Nanobody variants against the U-box domain of rice pre-mRNA-processing factor 19

The starting design was a nanobody (VHH) that sat across a helix and the neighbouring loops of its target, the U-box domain of pre-mRNA-processing factor 19 from Oryza sativa subsp. japonica. Every structure and outcome here was computed, not measured in an experiment.

Target sequence: MICAISGEVPDEPVVSKKSGLLFERRLVERYIEDHGKCPVTKEELTMDDIVAVKTNKVVKPRQLQAASIP

Starting design: EVQLVESGGGVVQPGGSLRLSCAASGFLSSSDAIYWYRQAAGIERELIASINLRGQTLYVDSVKGRFTISRDNSENTMYLQMNSLRAEDTGLYYCTALRIEDSGRDVEIDDYWGQGTLVTVSS

In silico complex, binder last:
Amino acid sequence: MICAISGEVPDEPVVSKKSGLLFERRLVERYIEDHGKCPVTKEELTMDDIVAVKTNKVVKPRQLQAASIP
Amino acid sequence: EVQLVESGGGVVQPGGSLRLSCAASGFLSSSDAIYWYRQAAGIERELIASINLRGQTLYVDSVKGRFTISRDNSENTMYLQMNSLRAEDTGLYYCTALRIEDSGRDVEIDDYWGQGTLVTVSS
């Protein structure tokens, strides 16, 4: 779970409903404020297109968890 | 001001390879995220690959396993290695730099764009 522009784990993750890309909220908000576009796809984007992502307690799939790397 | 110049485009047969270059004429720092886009005739420009400030790469599904993005900070240049090319890869390829200046309290994000380099995949 990393921001599509900074490459860091976002403190406040958000997702674009148009692209499905994950962002740090304050970065994508600033770009939308200045340009009205997604910083990555360059599609028109507004804050109405942005959905906050809450950290869920993920129920880990057994298969994925058991796929250990040697 | 930073200007980006793409090169390396050309005509290639299906299954062939090309390496695109994106050279910056100004200062390009480790604080810039780099993207490659392509635009086929009659289609809007689409993202194909990116490399972030930490060197982590992202590819759209249509190019995964075939294209590799890289950067050479010592040469102020970005590369897109394209293998196993298909007719659908034909288009004008652009590189961009997205400069992020993040002080923790204030963020500035600026774009720089190239003019594009044409890739044609035809038999």

Numbering runs sequentially along each chain and follows no antibody scheme. The binder's CDR3 laid Leu98, Ile100, Val107 and Ile109 over a surface that included target Ile5, Leu27 and Tyr31. Around them, binder Asp102, Asp106 and Asp111 formed salt bridges with target Arg26, Arg30 and Lys42, respectively. Binder Tyr35, Tyr37, Leu47 and Trp113 met the target loop carrying Val40 and Lys42, while Arg54 in CDR2 paired with target Glu8.

1. In the p.Leu53Met variant, predicted binding was about as strong as in the starting design. In CDR2, Leu53 had only grazed target Ser6, whereas methionine rested against it. The closer contact with this small polar residue brought no evident benefit, and the starting design remained the best design so far.

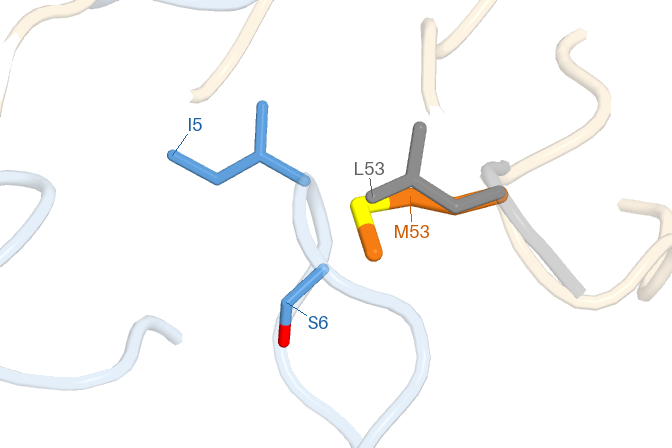
The p.Leu53Met replacement beside target Ile5 and Ser6, with the old side chain in gray, the new one in orange and target residues in blue. Throughout, dashed lines are the polar contacts of just the one model drawn; the text follows the consensus of the predictions, so the two can differ.

2. After p.Glu108Asp and p.Asp111Arg, both in CDR3, the binder showed a large loss in predicted affinity. Glu108 had only brushed target Arg30, but Asp111 had hydrogen-bonded to target Tyr31 and formed a salt bridge with Lys42. The variant could not be placed reliably and was dropped. An arginine facing that lysine plausibly turned attraction into repulsion, although neither replacement was tested alone.

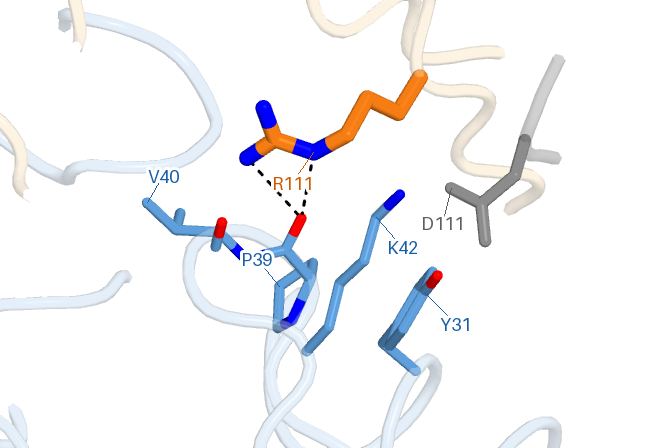
The p.Asp111Arg replacement with target Tyr31, Pro39, Val40 and Lys42.

3. The modelled grip of the p.Glu108Thr variant neither tightened nor loosened. Threonine, like glutamate, made only glancing contact with target Arg30, suggesting that the negative charge contributed little in this pose. The replacement was not kept.

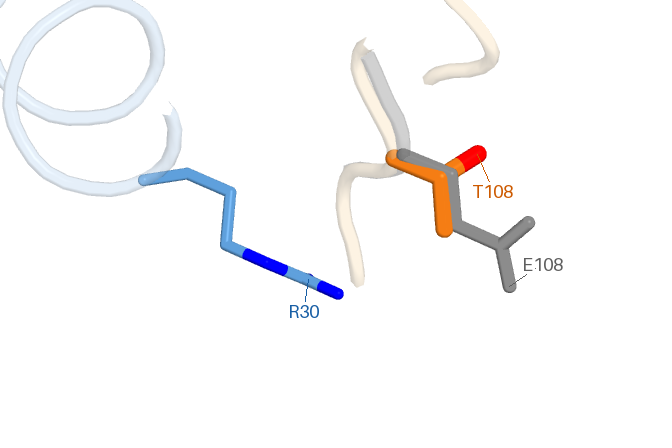
The p.Glu108Thr replacement beside target Arg30.

4. With p.Arg54Lys, the binder was expected to bind about as strongly as before. The CDR2 salt bridge to target Glu8 disappeared, but lysine lay against Gly7 and Glu8, and binder Leu53 settled onto target Ser6. These changes may have offset each other. Arg54 stayed.

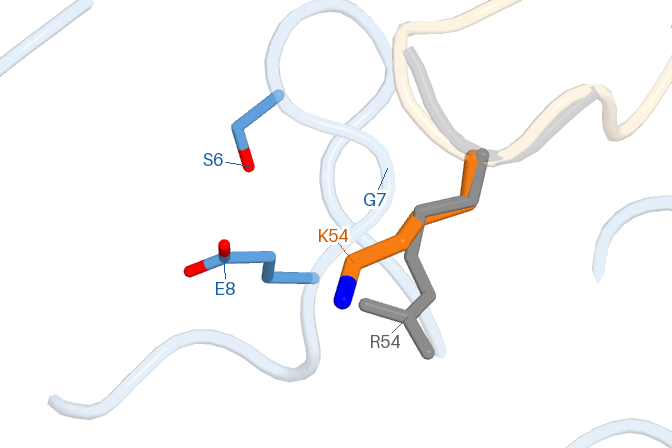
The p.Arg54Lys replacement near target Ser6, Gly7 and Glu8, with the old binder laid onto the new pose.

5. The predicted outcome of p.Glu108Tyr was no real change in binding. The aromatic ring skimmed target Arg30 just as glutamate had, so its extra surface apparently went unused. The starting design was retained.

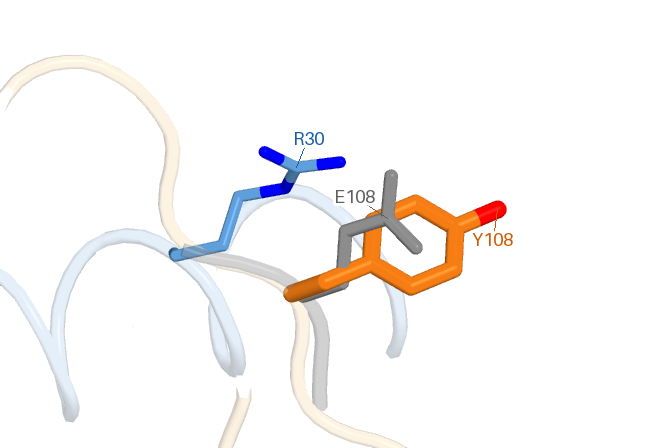
The p.Glu108Tyr replacement beside target Arg30.

6. In the p.Gly104Ala variant, computed binding matched that of the best design so far. This CDR3 position lost its faint contact with target Arg26, while binder Val107 came to rest against that arginine. The added methyl group found no lasting partner and was not carried forward.

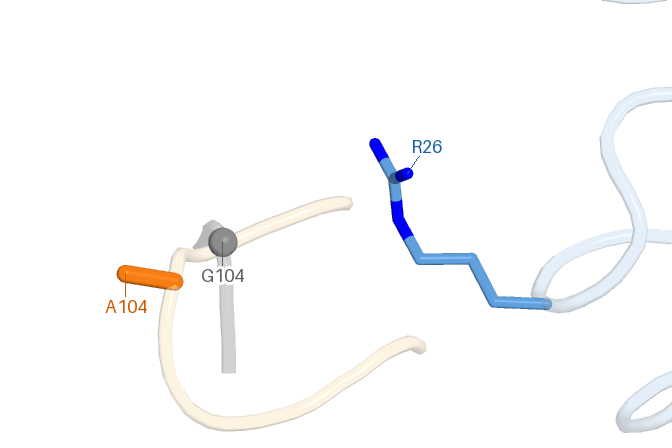
The p.Gly104Ala replacement near target Arg26.

7. After p.Leu98Ala and p.Val107Gln, the binder showed a loss in predicted affinity. In CDR3, Leu98 had leaned on target Ile5 and Pro39, while Val107 had covered target Leu27 and Arg30 and hydrogen-bonded to the latter through its own backbone. No dependable pose emerged for the variant, which was set aside. Shortening one hydrophobic side chain and making another polar probably left that surface less well covered, but this variant could not separate the effects.

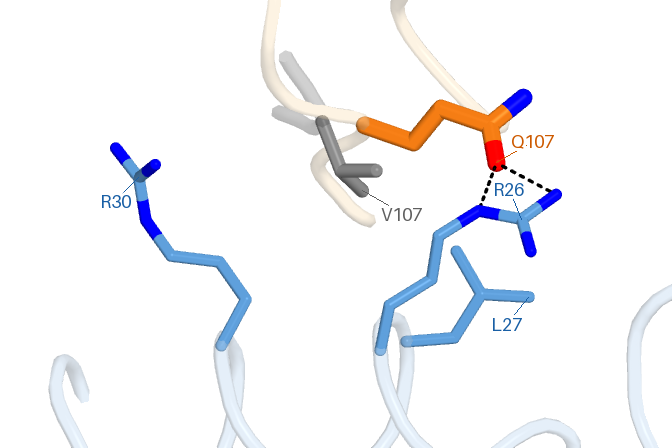
The p.Val107Gln replacement with target Arg26, Leu27 and Arg30.

8. The modelled grip of the p.Ile109Leu variant tightened. Leucine kept this CDR3 position's contacts with target Leu27 and Tyr31 and also reached Arg30. In CDR2, Asn52 and Leu53 closed onto target Ser6, and Leu53 gained a backbone-to-backbone hydrogen bond with target Ile5. Moving the side chain's branch point outward may have improved the fit against the helix and let CDR2 seat more closely. This became the best design so far.

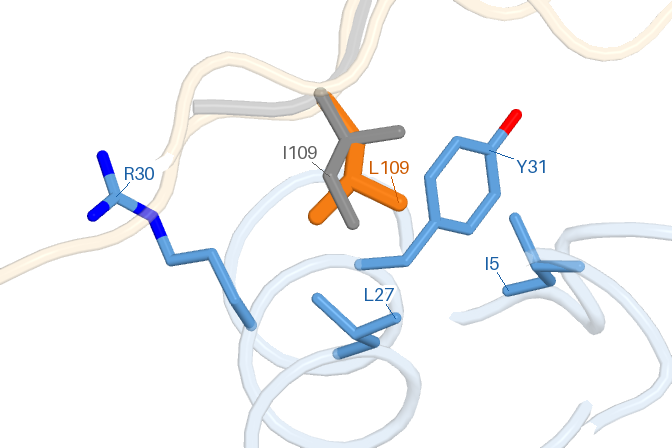
The p.Ile109Leu replacement among target Ile5, Leu27, Arg30 and Tyr31.

9. With p.Ile100Leu and p.Asp102Gly in CDR3, the binder was expected to bind about as strongly as the best design so far. Position 100 traded packing against target Ile5 for a light touch on Leu27. The salt bridge from position 102 to target Arg26 vanished, as did the backbone hydrogen bond from binder Val107 to target Arg30. New contacts, from binder Tyr37 to target Thr41 and binder Leu53 to target Ile5, may have compensated. Neither replacement was kept.

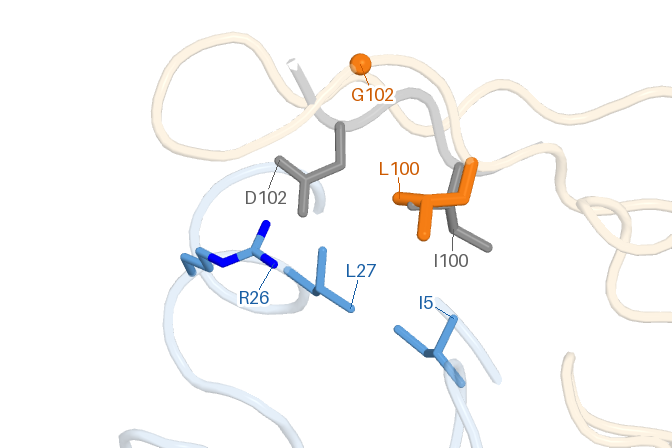
The p.Ile100Leu and p.Asp102Gly replacements with target Ile5, Arg26 and Leu27.

10. The predicted outcome of p.Val107Gln alone was a loss of binding. Valine had sat against target Leu27 and Arg30, its backbone hydrogen-bonded to the arginine, whereas the variant's placement was uncertain. A longer, polar side chain probably suited this nonpolar contact poorly, which could also account for variant 7. Val107 stayed.

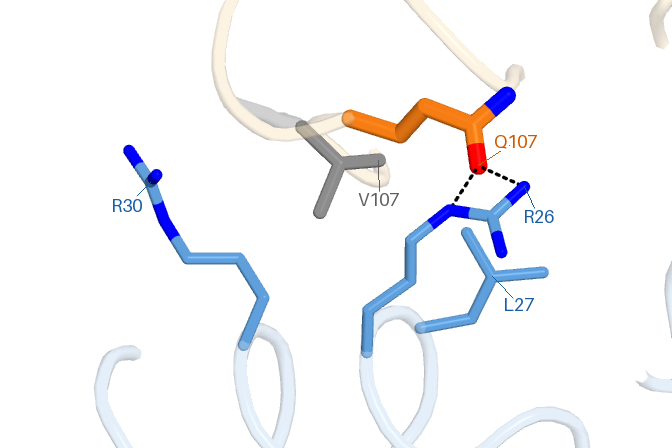
The p.Val107Gln replacement beside target Arg26, Leu27 and Arg30.

11. In the p.Glu108Thr variant, now built on Leu109, predicted binding was stronger than in the best design so far. In this background, Glu108 had formed a salt bridge with target Arg30 but also lay close to the negatively charged target Asp34. Neutral threonine merely brushed Arg30. Relief of repulsion may have outweighed the lost bridge, which would also explain the unchanged binding in variant 3, where no such charge conflict had appeared. Thr108 was carried forward.

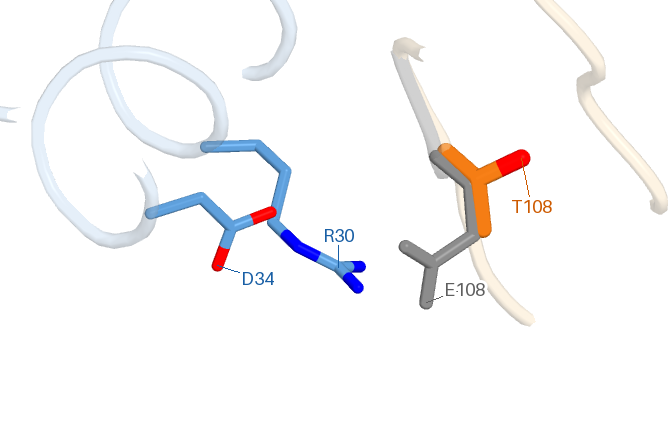
The p.Glu108Thr replacement with target Arg30 and Asp34.

12. After p.Leu98Phe, the binder showed a steep loss in computed affinity. Leu98 had by then been resting against target Tyr31, and the variant gave no trustworthy pose. Phenylalanine is also hydrophobic, but its rigid ring may have been too bulky for the space. Leucine was retained.

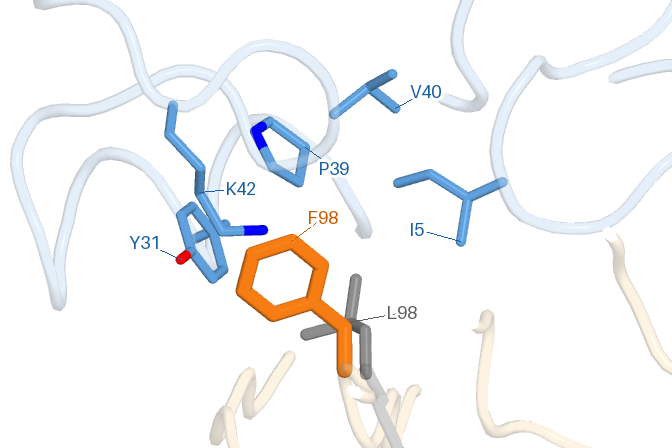
The p.Leu98Phe variant laid onto the earlier design's pose, with target Ile5, Tyr31, Pro39, Val40 and Lys42.

13. The predicted grip of the p.Asp106Pro variant loosened sharply. Asp106 in CDR3 had formed a salt bridge with target Arg30, and the variant's contacts could not be established. Proline removes the charge and restricts the backbone, so lost attraction, a distorted loop or both could have been responsible. It was discarded.

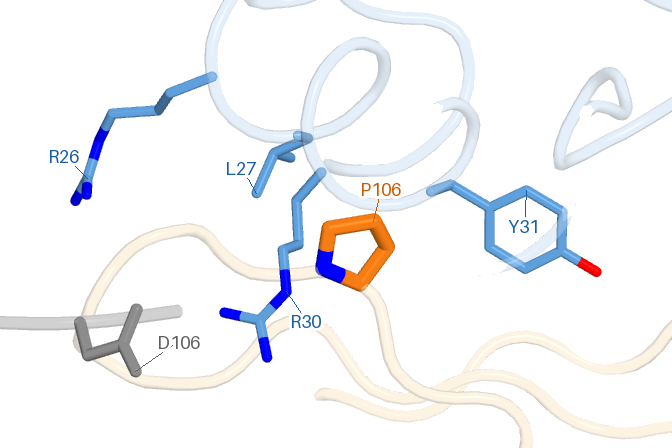
The p.Asp106Pro variant laid onto the earlier design's pose, with target Arg26, Leu27, Arg30 and Tyr31.

14. With p.Asn52Ser and p.Ile100Val, the binder was expected to bind more strongly. In CDR2, Asn52 had pressed against target Ile5, Ser6 and Gly7, whereas serine only skimmed that loop. In CDR3, Ile100 had rested on target Ile5, whereas valine grazed Ile5 and Leu27. Meanwhile, binder Tyr37 gained packing against target Val40 and Thr41, and binder Arg54 against target Ser6. Reduced bulk may have let other residues settle closer, though this variant could not show which replacement mattered. Both entered the best design so far.

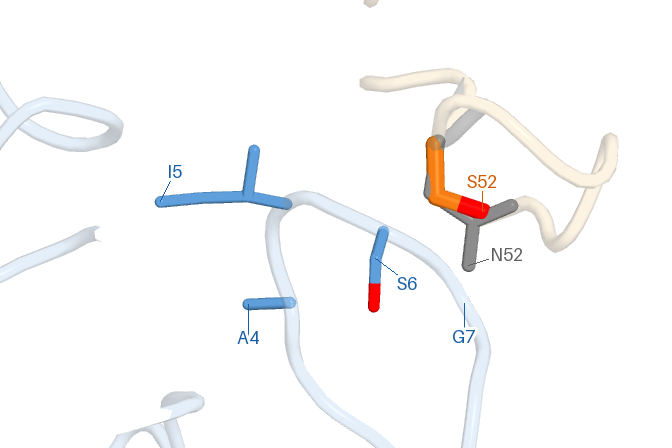
The p.Asn52Ser replacement near target Ala4, Ile5, Ser6 and Gly7, with the old binder laid onto the new pose.

15. The computed outcome of p.Gln56Asn was no real change in binding. In CDR2, Gln56 had lain against target Ile2, while the shorter asparagine scarcely reached Ile2 and Gly7. Binder Tyr37 also lost packing against target Val40 and Thr41, and binder Val107 against target Leu27. The contacts did not explain why these losses were tolerated. Gln56 stayed.

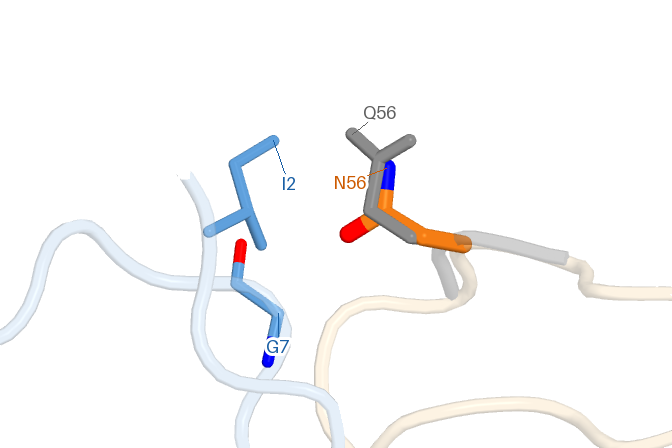
The p.Gln56Asn replacement beside target Ile2 and Gly7.

16. In the p.Arg54Lys variant, made in this later background, modelled binding was about as strong as in the best design so far. Lysine reproduced arginine's backbone hydrogen bond with target Ser6, its packing along Ser6 to Glu8 and its salt bridge with Glu8. Either long, positive side chain seemed to serve, and arginine was retained.

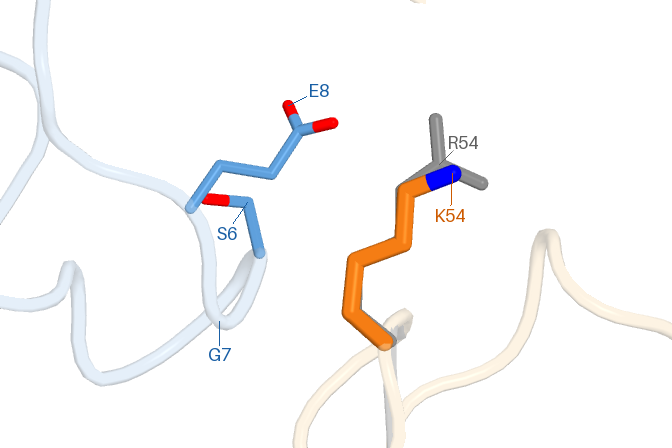
The p.Arg54Lys replacement with target Ser6, Gly7 and Glu8.

17. After p.Arg105Asp, predicted affinity was on a par with the best design so far. Neither residue at this CDR3 position kept in contact with the target, which probably explained why even a charge reversal was tolerated. It was not adopted.

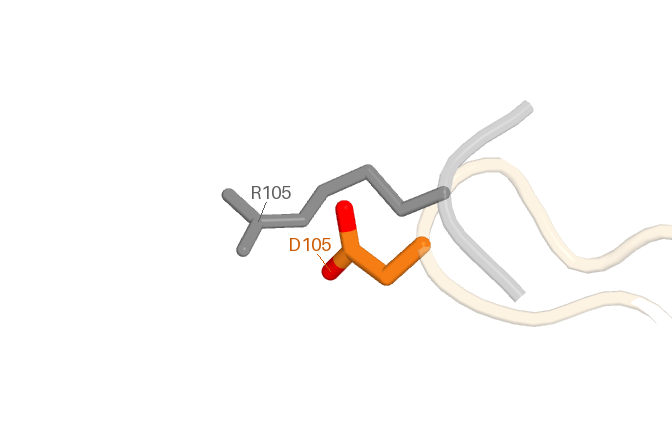
The p.Arg105Asp replacement, with the old binder laid onto the new pose and no target residue near enough to draw.

18. The modelled grip of the p.Ser52Asn variant neither tightened nor loosened. Asparagine restored packing against target Ile5, Ser6 and Gly7, and binder Leu53 met target Ile5. In exchange, binder Arg54 and Gln56 lost their packing against target Ser6 and Ile2, respectively. Because this reversal cost nothing evident, p.Ile100Val was the likelier source of the gain in variant 14. Ser52 remained.

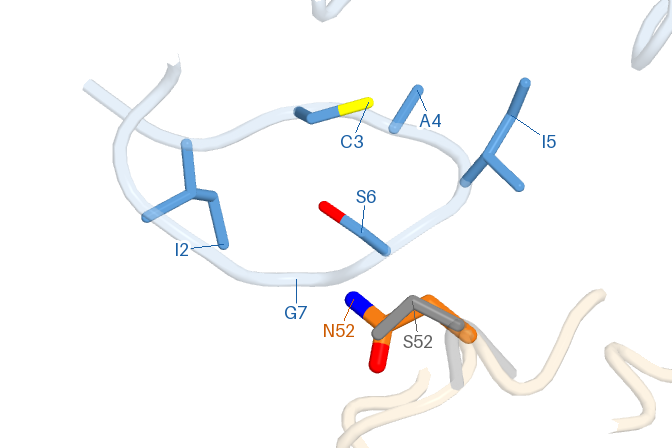
The p.Ser52Asn replacement along the target loop from Ile2 to Gly7.

19. With p.Ser52Met, the binder was expected to bind more strongly. Where serine had only skimmed the target loop, methionine lay against its Ile2, Ala4, Ile5 and Gly7. Binder Gln56 gained a hydrogen bond to the backbone of target Gly7, although binder Tyr37 lost its packing against target Thr41. A long, flexible, nonpolar side chain probably covered this hydrophobic stretch better than serine or asparagine could. The replacement was kept.

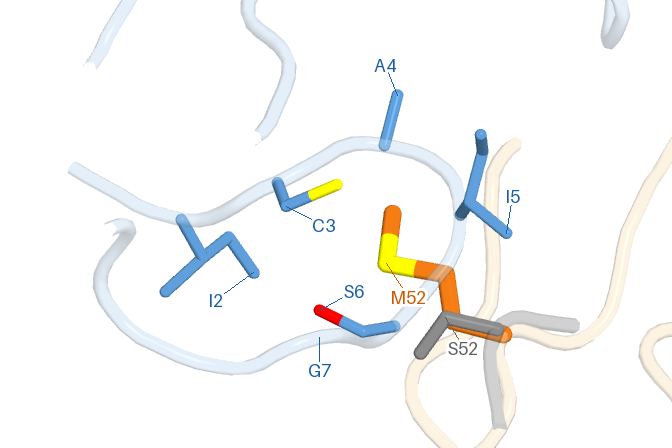
The p.Ser52Met replacement along the target loop from Ile2 to Gly7.

Variant 19 was the best design overall, differing from the start by p.Asn52Met, p.Ile100Val, p.Glu108Thr and p.Ile109Leu. It was predicted to bind far better than the starting design, and its interface was modelled with confidence.

Final design: EVQLVESGGGVVQPGGSLRLSCAASGFLSSSDAIYWYRQAAGIERELIASIMLRGQTLYVDSVKGRFTISRDNSENTMYLQMNSLRAEDTGLYYCTALRVEDSGRDVTLDDYWGQGTLVTVSS

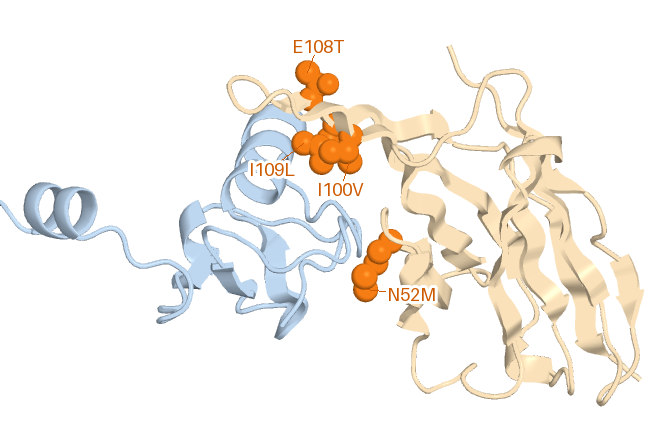
The whole final complex, with the target in pale blue, the binder in pale orange and the side chains that differ from the start as orange spheres.

Against the target helix bearing Leu27, Arg30 and Tyr31, the predictions favored aliphatic CDR3 side chains of a particular size and shape: Leu98, Val107 and Leu109, probably helped by the small Val100. Binder Asp106 and Asp111 supplied negative charges opposite target Arg30 and Lys42, while the bridge from binder Asp102 to target Arg26 appeared more dispensable. Binder Tyr35, Tyr37 and Trp113 held the target's Val40 and Lys42 with aromatic side chains, but were never varied.

Along the target loop from Ile2 to Glu8, the predictions favored a long, nonpolar methionine at binder position 52. It was accompanied by backbone hydrogen bonds from binder positions 53 and 54, with arginine or lysine at 54 facing target Glu8. On the binder, the predictions argued against an aromatic ring at 98, proline at 106, polar glutamine at 107, an acid at 108 when it lay near target Asp34 and, less certainly, a positive charge at 111.